Designing an antibody Fv against the DNAJC14 J domain

The target is the J domain of human DnaJ homolog subfamily C member 14.

Target sequence (residues cited without a prefix): NPFHVLGVEATASDVELKKAYRQLAVMVHPDKNHHPRAEEAFKVLRAAWDIVSNAEKRKEYEMKR

Starting Fv (heavy chain H: and light chain L:, each numbered sequentially): VH: EVQLVQSGAEVKKPGSSVKVSCKASGGNFSGTIISWVRQAPGQGLEWMGGIVIIIGIPNYAQKFQGRVTITADESTSTAYMELSSLRSEDTAVYYCARGGLLALKLLIWGQGTLVTVSS VL: NFMLTQPHSVSESPGKTVTISCTRSSGDIEDHFVYWYQQRPGSAPTTVIYRDNKRPSGVPDRFSGSIDSSSNSASLTISGLKTEDEADYYCQSDSTSYRDEVFGGGTKLTVL

Here is the predicted structure of the unmutated complex.
Amino acid sequence: NPFHVLGVEATASDVELKKAYRQLAVMVHPDKNHHPRAEEAFKVLRAAWDIVSNAEKRKEYEMKR
Amino acid sequence: EVQLVQSGAEVKKPGSSVKVSCKASGGNFSGTIISWVRQAPGQGLEWMGGIVIIIGIPNYAQKFQGRVTITADESTSTAYMELSSLRSEDTAVYYCARGGLLALKLLIWGQGTLVTVSS
Amino acid sequence: NFMLTQPHSVSESPGKTVTISCTRSSGDIEDHFVYWYQQRPGSAPTTVIYRDNKRPSGVPDRFSGSIDSSSNSASLTISGLKTEDEADYYCQSDSTSYRDEVFGGGTKLTVL
């Protein structure tokens, strides 16, 4: 559930989604966090963002549910 | 529904360490961030750091880097904050607070743990 | 360094409206979430506003939050003031780099 990964409701606005992604990305980005699990966490975060940041992909995800 | 219950008050000598626990009940512990905030007597709130539970990665305020360790145990839904090399100015109430991964609905606060550092 | 500046104290009469400001010193406030906490004497803080303008369950709708990009500030507005609203109020947002949580200095609200 990409909204759970970003920590927001499924009804979250684009502004809320962007703020959520920006904050989480900094915390786990491999350039800034060398913890072994950071790269894995960033990949999961990025995948969630890719689904919700594009209006067509977000709509497509919601229809498949 | 959701509560954070912290360990009891502690009296410590300068140079020692303290470890405060924060047990969460209700809700999904793994999908949260646990933050640690302290408040010295008569002062405002000061962020110390936090941990994103699902990935187990802590983040520390620069002021406390090197003295604070934040960990979590998902099996017991408990987060911990350990502060080392205590000084008298570390006397404060230490709070844990639970939020979601950014932008989640609300920050739920623990009851606070008084740590007194005196000779 | 980055700061969230609040007035030291505000006061107002019961039934009136008060607004507490929270001004961000660098970076754009609209790029970061703002939270507001109420702390009564001797108690832990409680959240009254999250993600700029949302109220947790149980918080009266006379509490509202807003963002003003032109002044780079957030505001907590409490209408219909009650004596029980007398407390310290803190704003909180993340740093420009998104790494740290930063609290404002706090505002003591007195209801006269």

Every structure and outcome here is a computer prediction, with nothing measured in a lab.

Q: What does H:L101H + L:H32Y + L:D52Q + L:Y98S do to the starting design, the initial reference?

A: Predicted affinity is about the same, so the reference stays. Neither design is placed reliably on the target, leaving no contacts to interpret.

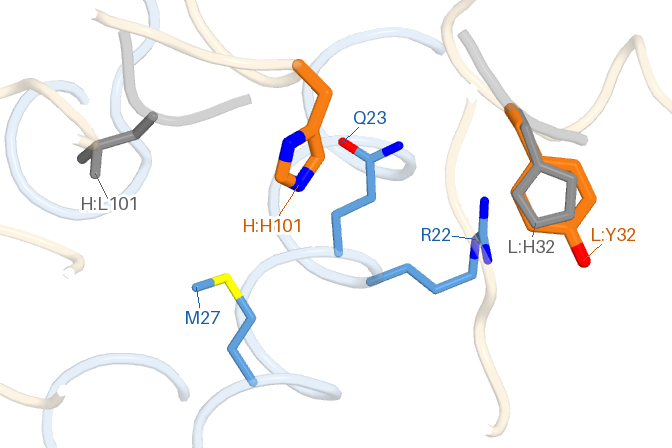
H:L101H + L:H32Y near target R22, Q23 and M27, with the old binder overlaid on the new pose, old side chains gray, new ones orange and target residues blue. In every panel, a dashed line is a polar contact in that particular model; some don't hold up in repeat predictions, and the text doesn't count them.

Q: How does L:F33K + L:S97F fare?

A: It is predicted to impair binding and is dropped. CDR-L1 trades a ring for a charge and CDR-L3 gains a ring, but without a dependable pose the cause is unclear.

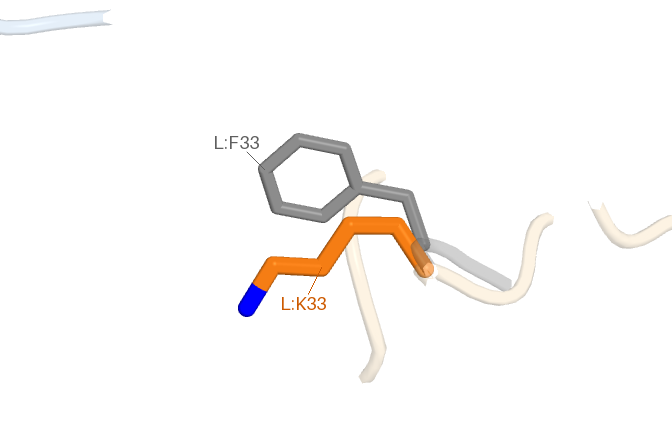
L:F33K, with the old binder overlaid on the new pose and no target residue close enough to draw.

Q: What about L:S95D + L:Y98E?

A: Predicted affinity hardly moves, and the reference stands. With two more acids in CDR-L3, the binding position remains uncertain.

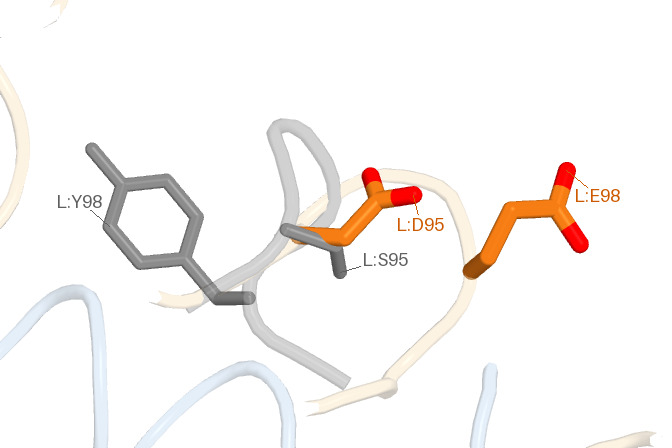
L:S95D + L:Y98E, with the old binder overlaid on the new pose and no target residue nearby.

Q: What follows from L:H32R + L:R51H?

A: The modelled interface is no better or worse. Exchanging histidine and arginine between CDR-L1 and CDR-L2 yields no trustworthy placement, and the swap is set aside.

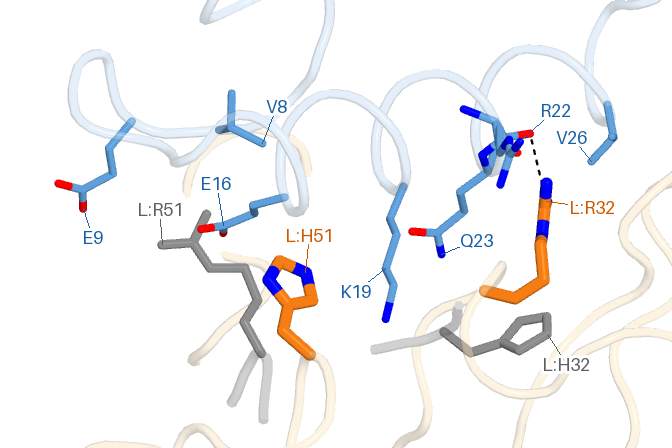
L:H32R + L:R51H with target E9, E16, K19 and R22.

Q: What is the effect of H:I57V + H:L102V?

A: Predicted affinity stays level, and neither mutation is kept. Trimming these hydrophobic side chains in CDR-H2 and CDR-H3 leaves the pose unresolved.

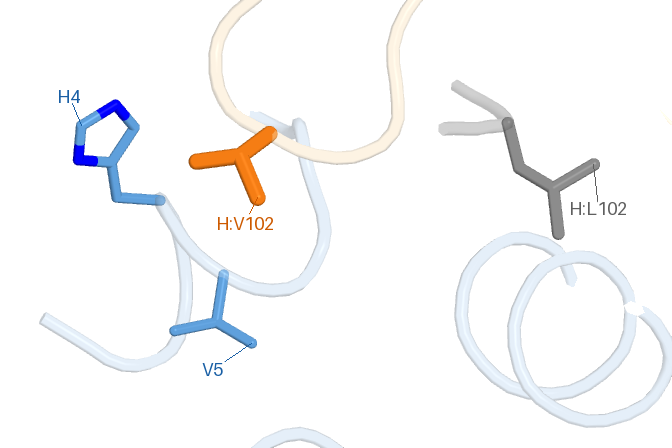
H:L102V near target H4 and V5, with the old binder overlaid on the new pose.

Q: And H:I57V + L:Y98E?

A: Predicted binding is essentially unchanged. Pairing the smaller CDR-H2 residue with an acid in CDR-L3 gives no reliable contacts, so the start remains the reference.

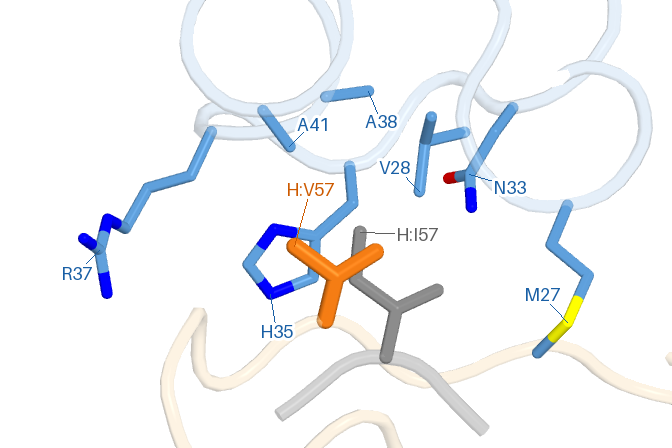
H:I57V with target V28, H35, R37 and A38.

Q: How does H:L102T + H:K105A + L:F33Y + L:Y98R play out?

A: Predicted affinity shows no real change, and none of these mutations is kept at this step. CDR-H3 gets smaller side chains and loses a positive charge, CDR-L1 gains a hydroxyl, and CDR-L3 trades a ring for arginine. The Fv's placement is still too uncertain to say what any of them touches.

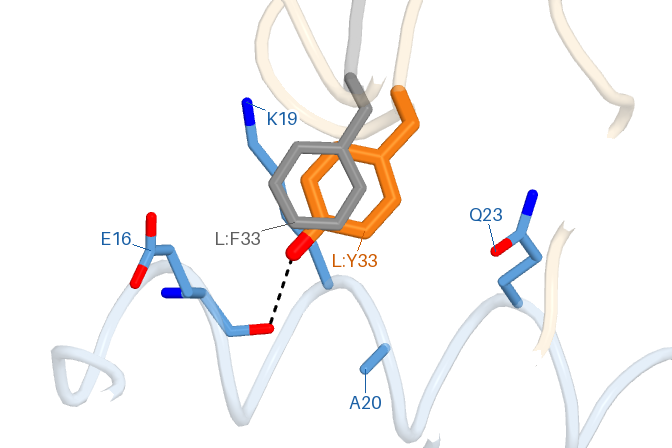
L:F33Y with target E16, K19, A20 and Q23.

Q: What happens with H:I55F + H:I57V + L:H32F + L:R99F?

A: Predicted affinity rises slightly, and this becomes the reference. The Fv now has a credible pose. In CDR-H2, H:F55 lies against target V5, V28, A41 and V44, a hydrophobic patch suited to a large ring, while H:V57 rests on V28, R37 and A38. L:F99 only grazes V26 and M27, and L:F32 has no consistent contact. The packing suggests that CDR-H2 contributes, but no mutation is isolated.

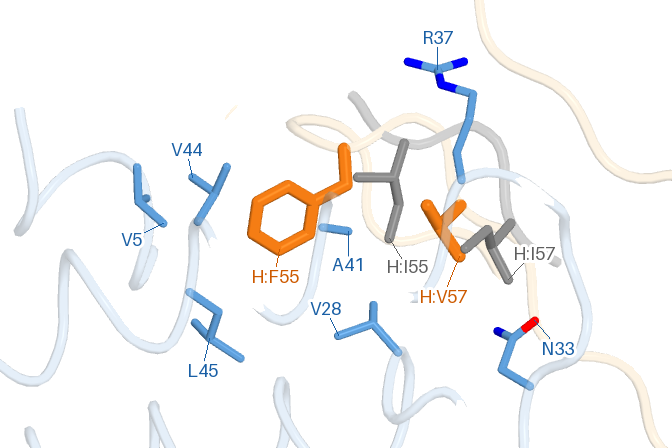
H:I55F + H:I57V with target V5, V28, R37, A41 and V44.

Q: How does H:F55L + H:N59E compare?

A: Predicted affinity is lower, and the pair is discarded. H:F55 had covered the hydrophobic patch and H:N59 had met target M27, but now the pose is uncertain. Leucine may fill the patch less well, or glutamate's charge may sit poorly beside methionine.

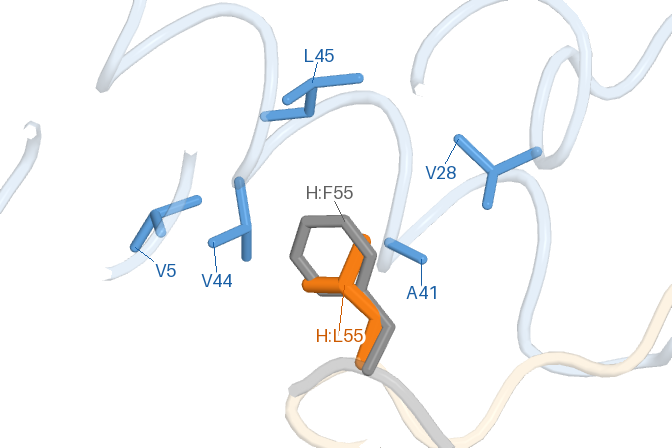
H:F55L with target V5, V28, A41 and V44.

Q: What does H:I54T + L:N53D + L:T96D change?

A: Predicted affinity holds steady, so the reference stays. The polar replacements at H:54 and L:96 give up packing against target V5 and R22, respectively, and L:53 has no stable contact either way. H:V52 also leaves L24. New backbone hydrogen bonds, from H:L101 to V8 and H:L102 to G7, may compensate.

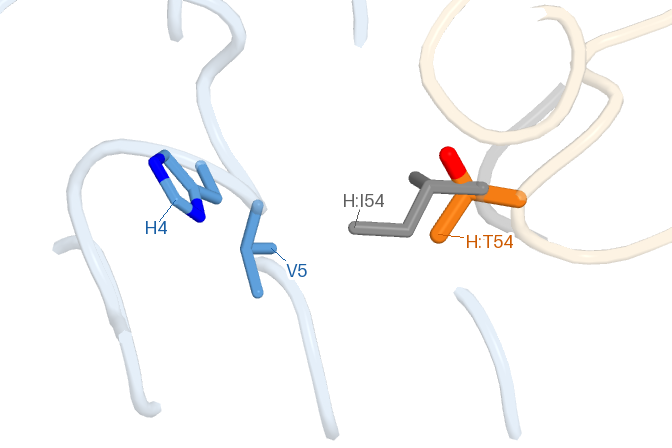
H:I54T with target H4 and V5.

Q: What comes of H:V57I + L:D94N?

A: The modelled interface deteriorates, and the step is rejected. H:V57 had fitted against target V28, R37 and A38, and L:D94 had hydrogen-bonded to Q23, but the variant has no reliable pose. Isoleucine's extra carbon may crowd its site, or asparagine may be a poorer partner for Q23.

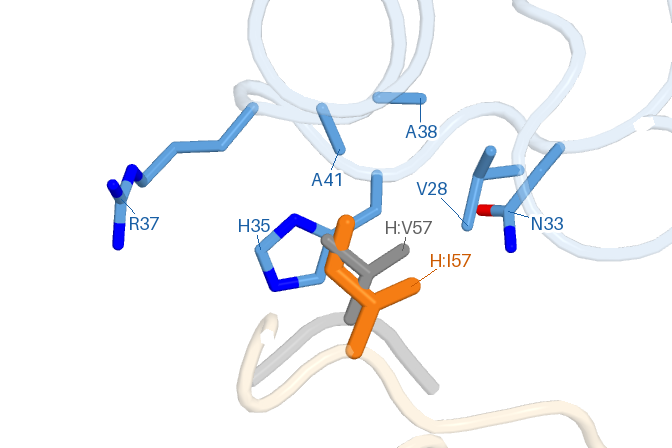
H:V57I with target V28, H35, R37 and A38.

Q: Where does H:G31D + H:V52L lead?

A: It is predicted to improve binding and becomes the reference. In CDR-H1, glycine only brushed target H4 and G7, whereas H:D31 packs against H4 and hydrogen-bonds to it, a natural role for a carboxylate beside histidine. H:L52 keeps valine's contact with M27 but loses L24. Elsewhere, L:Y35 gains a hydrogen bond to Q23 and L:F32 settles against R22. The aspartate is a plausible contributor, though it is not tested alone.

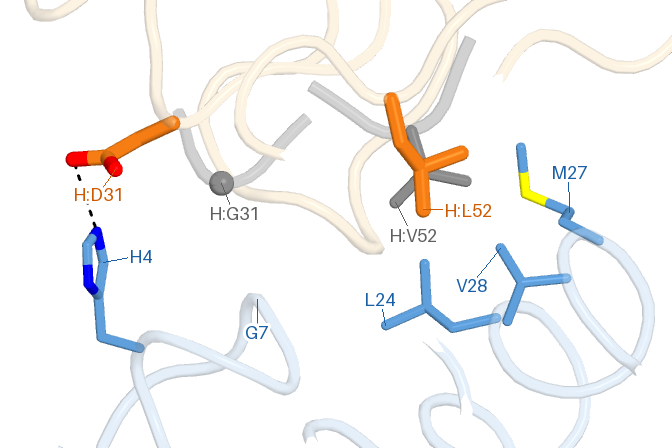
H:G31D + H:V52L with target H4, G7, L24 and M27.

Q: What does H:L102R + H:K105A do in CDR-H3?

A: Predicted affinity is higher, and both mutations are carried forward. Their own contacts do not explain this: H:R102 merely skims target L6 and G7 where leucine lay against V5, and H:A105 loses lysine's contact with Q23. L:R51 gains a hydrogen bond to the G7 backbone but loses its salt bridge with E9, so the benefit may be indirect.

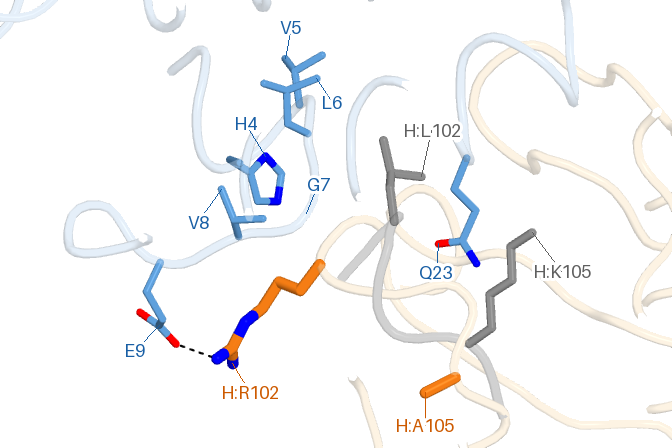
H:L102R + H:K105A with target V5, L6, G7 and Q23.

Q: How does H:R102V + H:A103G + L:S95D turn out?

A: Predicted affinity falls slightly, and the reference is retained. H:G103 gains a backbone hydrogen bond with target G7, but H:V102 makes only glancing contacts and L:D95 loses serine's light touch on V26. Backbone hydrogen bonds from H:F55 to R37 and L:F32 to K19 disappear, as does H:L104 packing against Q23, perhaps outweighing the gains.

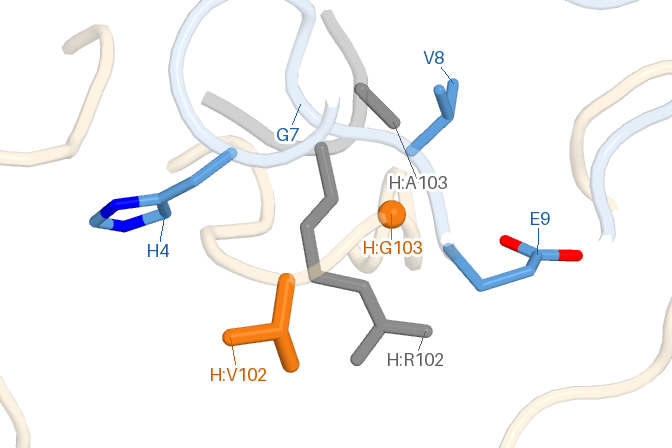
H:R102V + H:A103G near target H4, G7, V8 and E9, with the old binder overlaid on the new pose.

Q: What about H:R102L + L:D94S + L:F99N?

A: Predicted binding is much the same, and the step is not adopted. H:L102 forms a backbone hydrogen bond with target G7 and lies against V8 and E9, possibly offsetting the lost packing of L:F99 against V26 and M27. L:S94 still hydrogen-bonds to Q23, so that bond does not appear to need a charge.

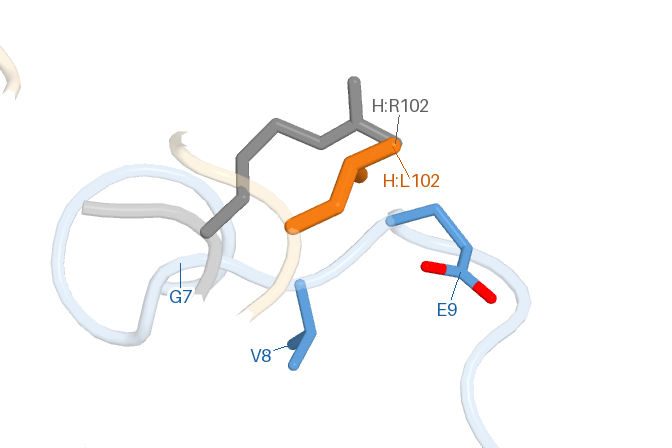
H:R102L with target G7, V8 and E9.

Q: What results from H:L101N + L:D31N + L:T96I?

A: The modelled interface improves, making this the reference. The contacts offer no clear reason. H:N101 sits against target H4 as leucine did, L:N31 trades a backbone hydrogen bond to R22 for faint contact with K19 and R22, and L:I96 touches R22 less than threonine did.

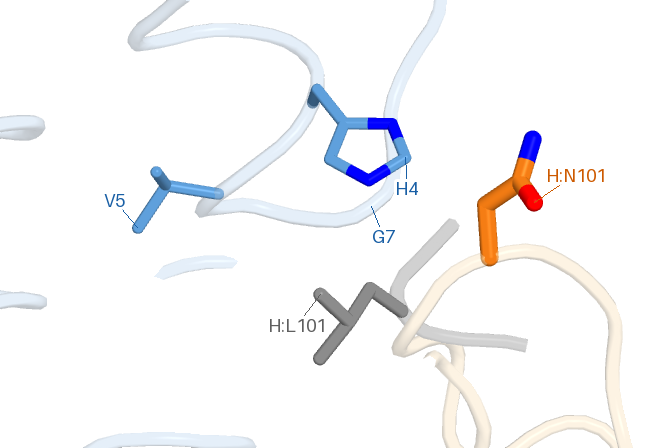
H:L101N with target H4, V5 and G7.

Q: How does L:F32Y + L:I96V + L:Y98E + L:F99G fare?

A: Predicted affinity is roughly unchanged, so the reference stands. L:Y32 keeps the backbone hydrogen bond to target K19, while packing against R22 passes from L:32 to L:V96. L:E98 loses a marginal contact with V26, L:G99 gives up most of the ring's contact with V26 and M27, and L:D94 no longer bonds to Q23. These CDR-L3 contacts seem replaceable, perhaps helped by H:L52 meeting M27.

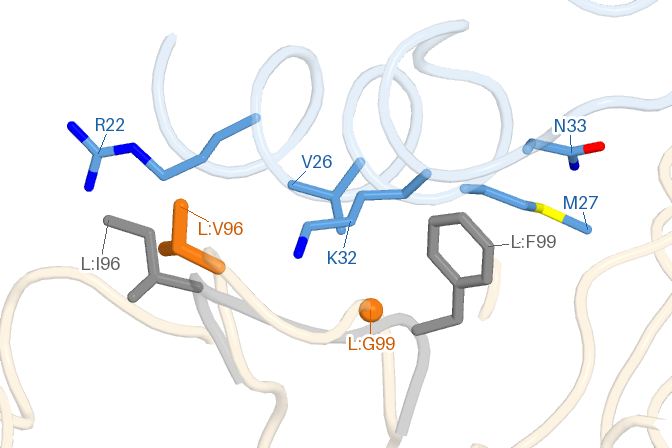
L:I96V + L:F99G with target R22, V26 and M27.

The best design is the reference established by H:L101N + L:D31N + L:T96I. Its predicted affinity is far higher than the start's, though its interface is modelled with only moderate confidence.

Final sequence: VH: EVQLVQSGAEVKKPGSSVKVSCKASGGNFSDTIISWVRQAPGQGLEWMGGILIIFGVPNYAQKFQGRVTITADESTSTAYMELSSLRSEDTAVYYCARGGNRALALLIWGQGTLVTVSS VL: NFMLTQPHSVSESPGKTVTISCTRSSGDIENFFVYWYQQRPGSAPTTVIYRDNKRPSGVPDRFSGSIDSSSNSASLTISGLKTEDEADYYCQSDSISYFDEVFGGGTKLTVL

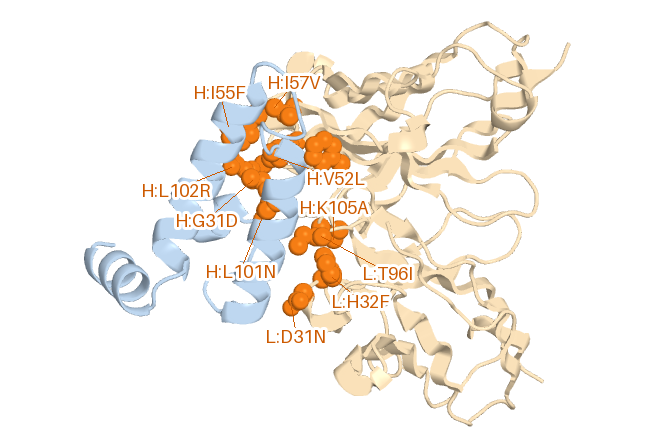
The final complex, with the target pale blue, the binder pale orange and side chains that differ from the start as orange spheres.

The predictions favor a hydrophobic CDR-H2, with phenylalanine at H:55 against target A41 and V44 and compact valine at H:57 against V28, H35, R37 and A38. They favor small polar residues at H:31 and H:101 beside H4, and H:R102 together with a small H:A105. Target Q23 takes hydrogen bonds from L:Y35 and L:D94 and packing from H:L104. Along the same helix, the rings of L:F32 and L:F33 cover R22, E16, K19 and A20, while charges pair up: L:R51 and L:K54 with E16, and L:D52 with K19.

The combinations to avoid, by these predictions, are H:F55L + H:N59E, H:V57I + L:D94N, L:F33K + L:S97F and, more mildly, H:R102V + H:A103G + L:S95D. Because the mutations always come in groups, each single-position preference remains an inference.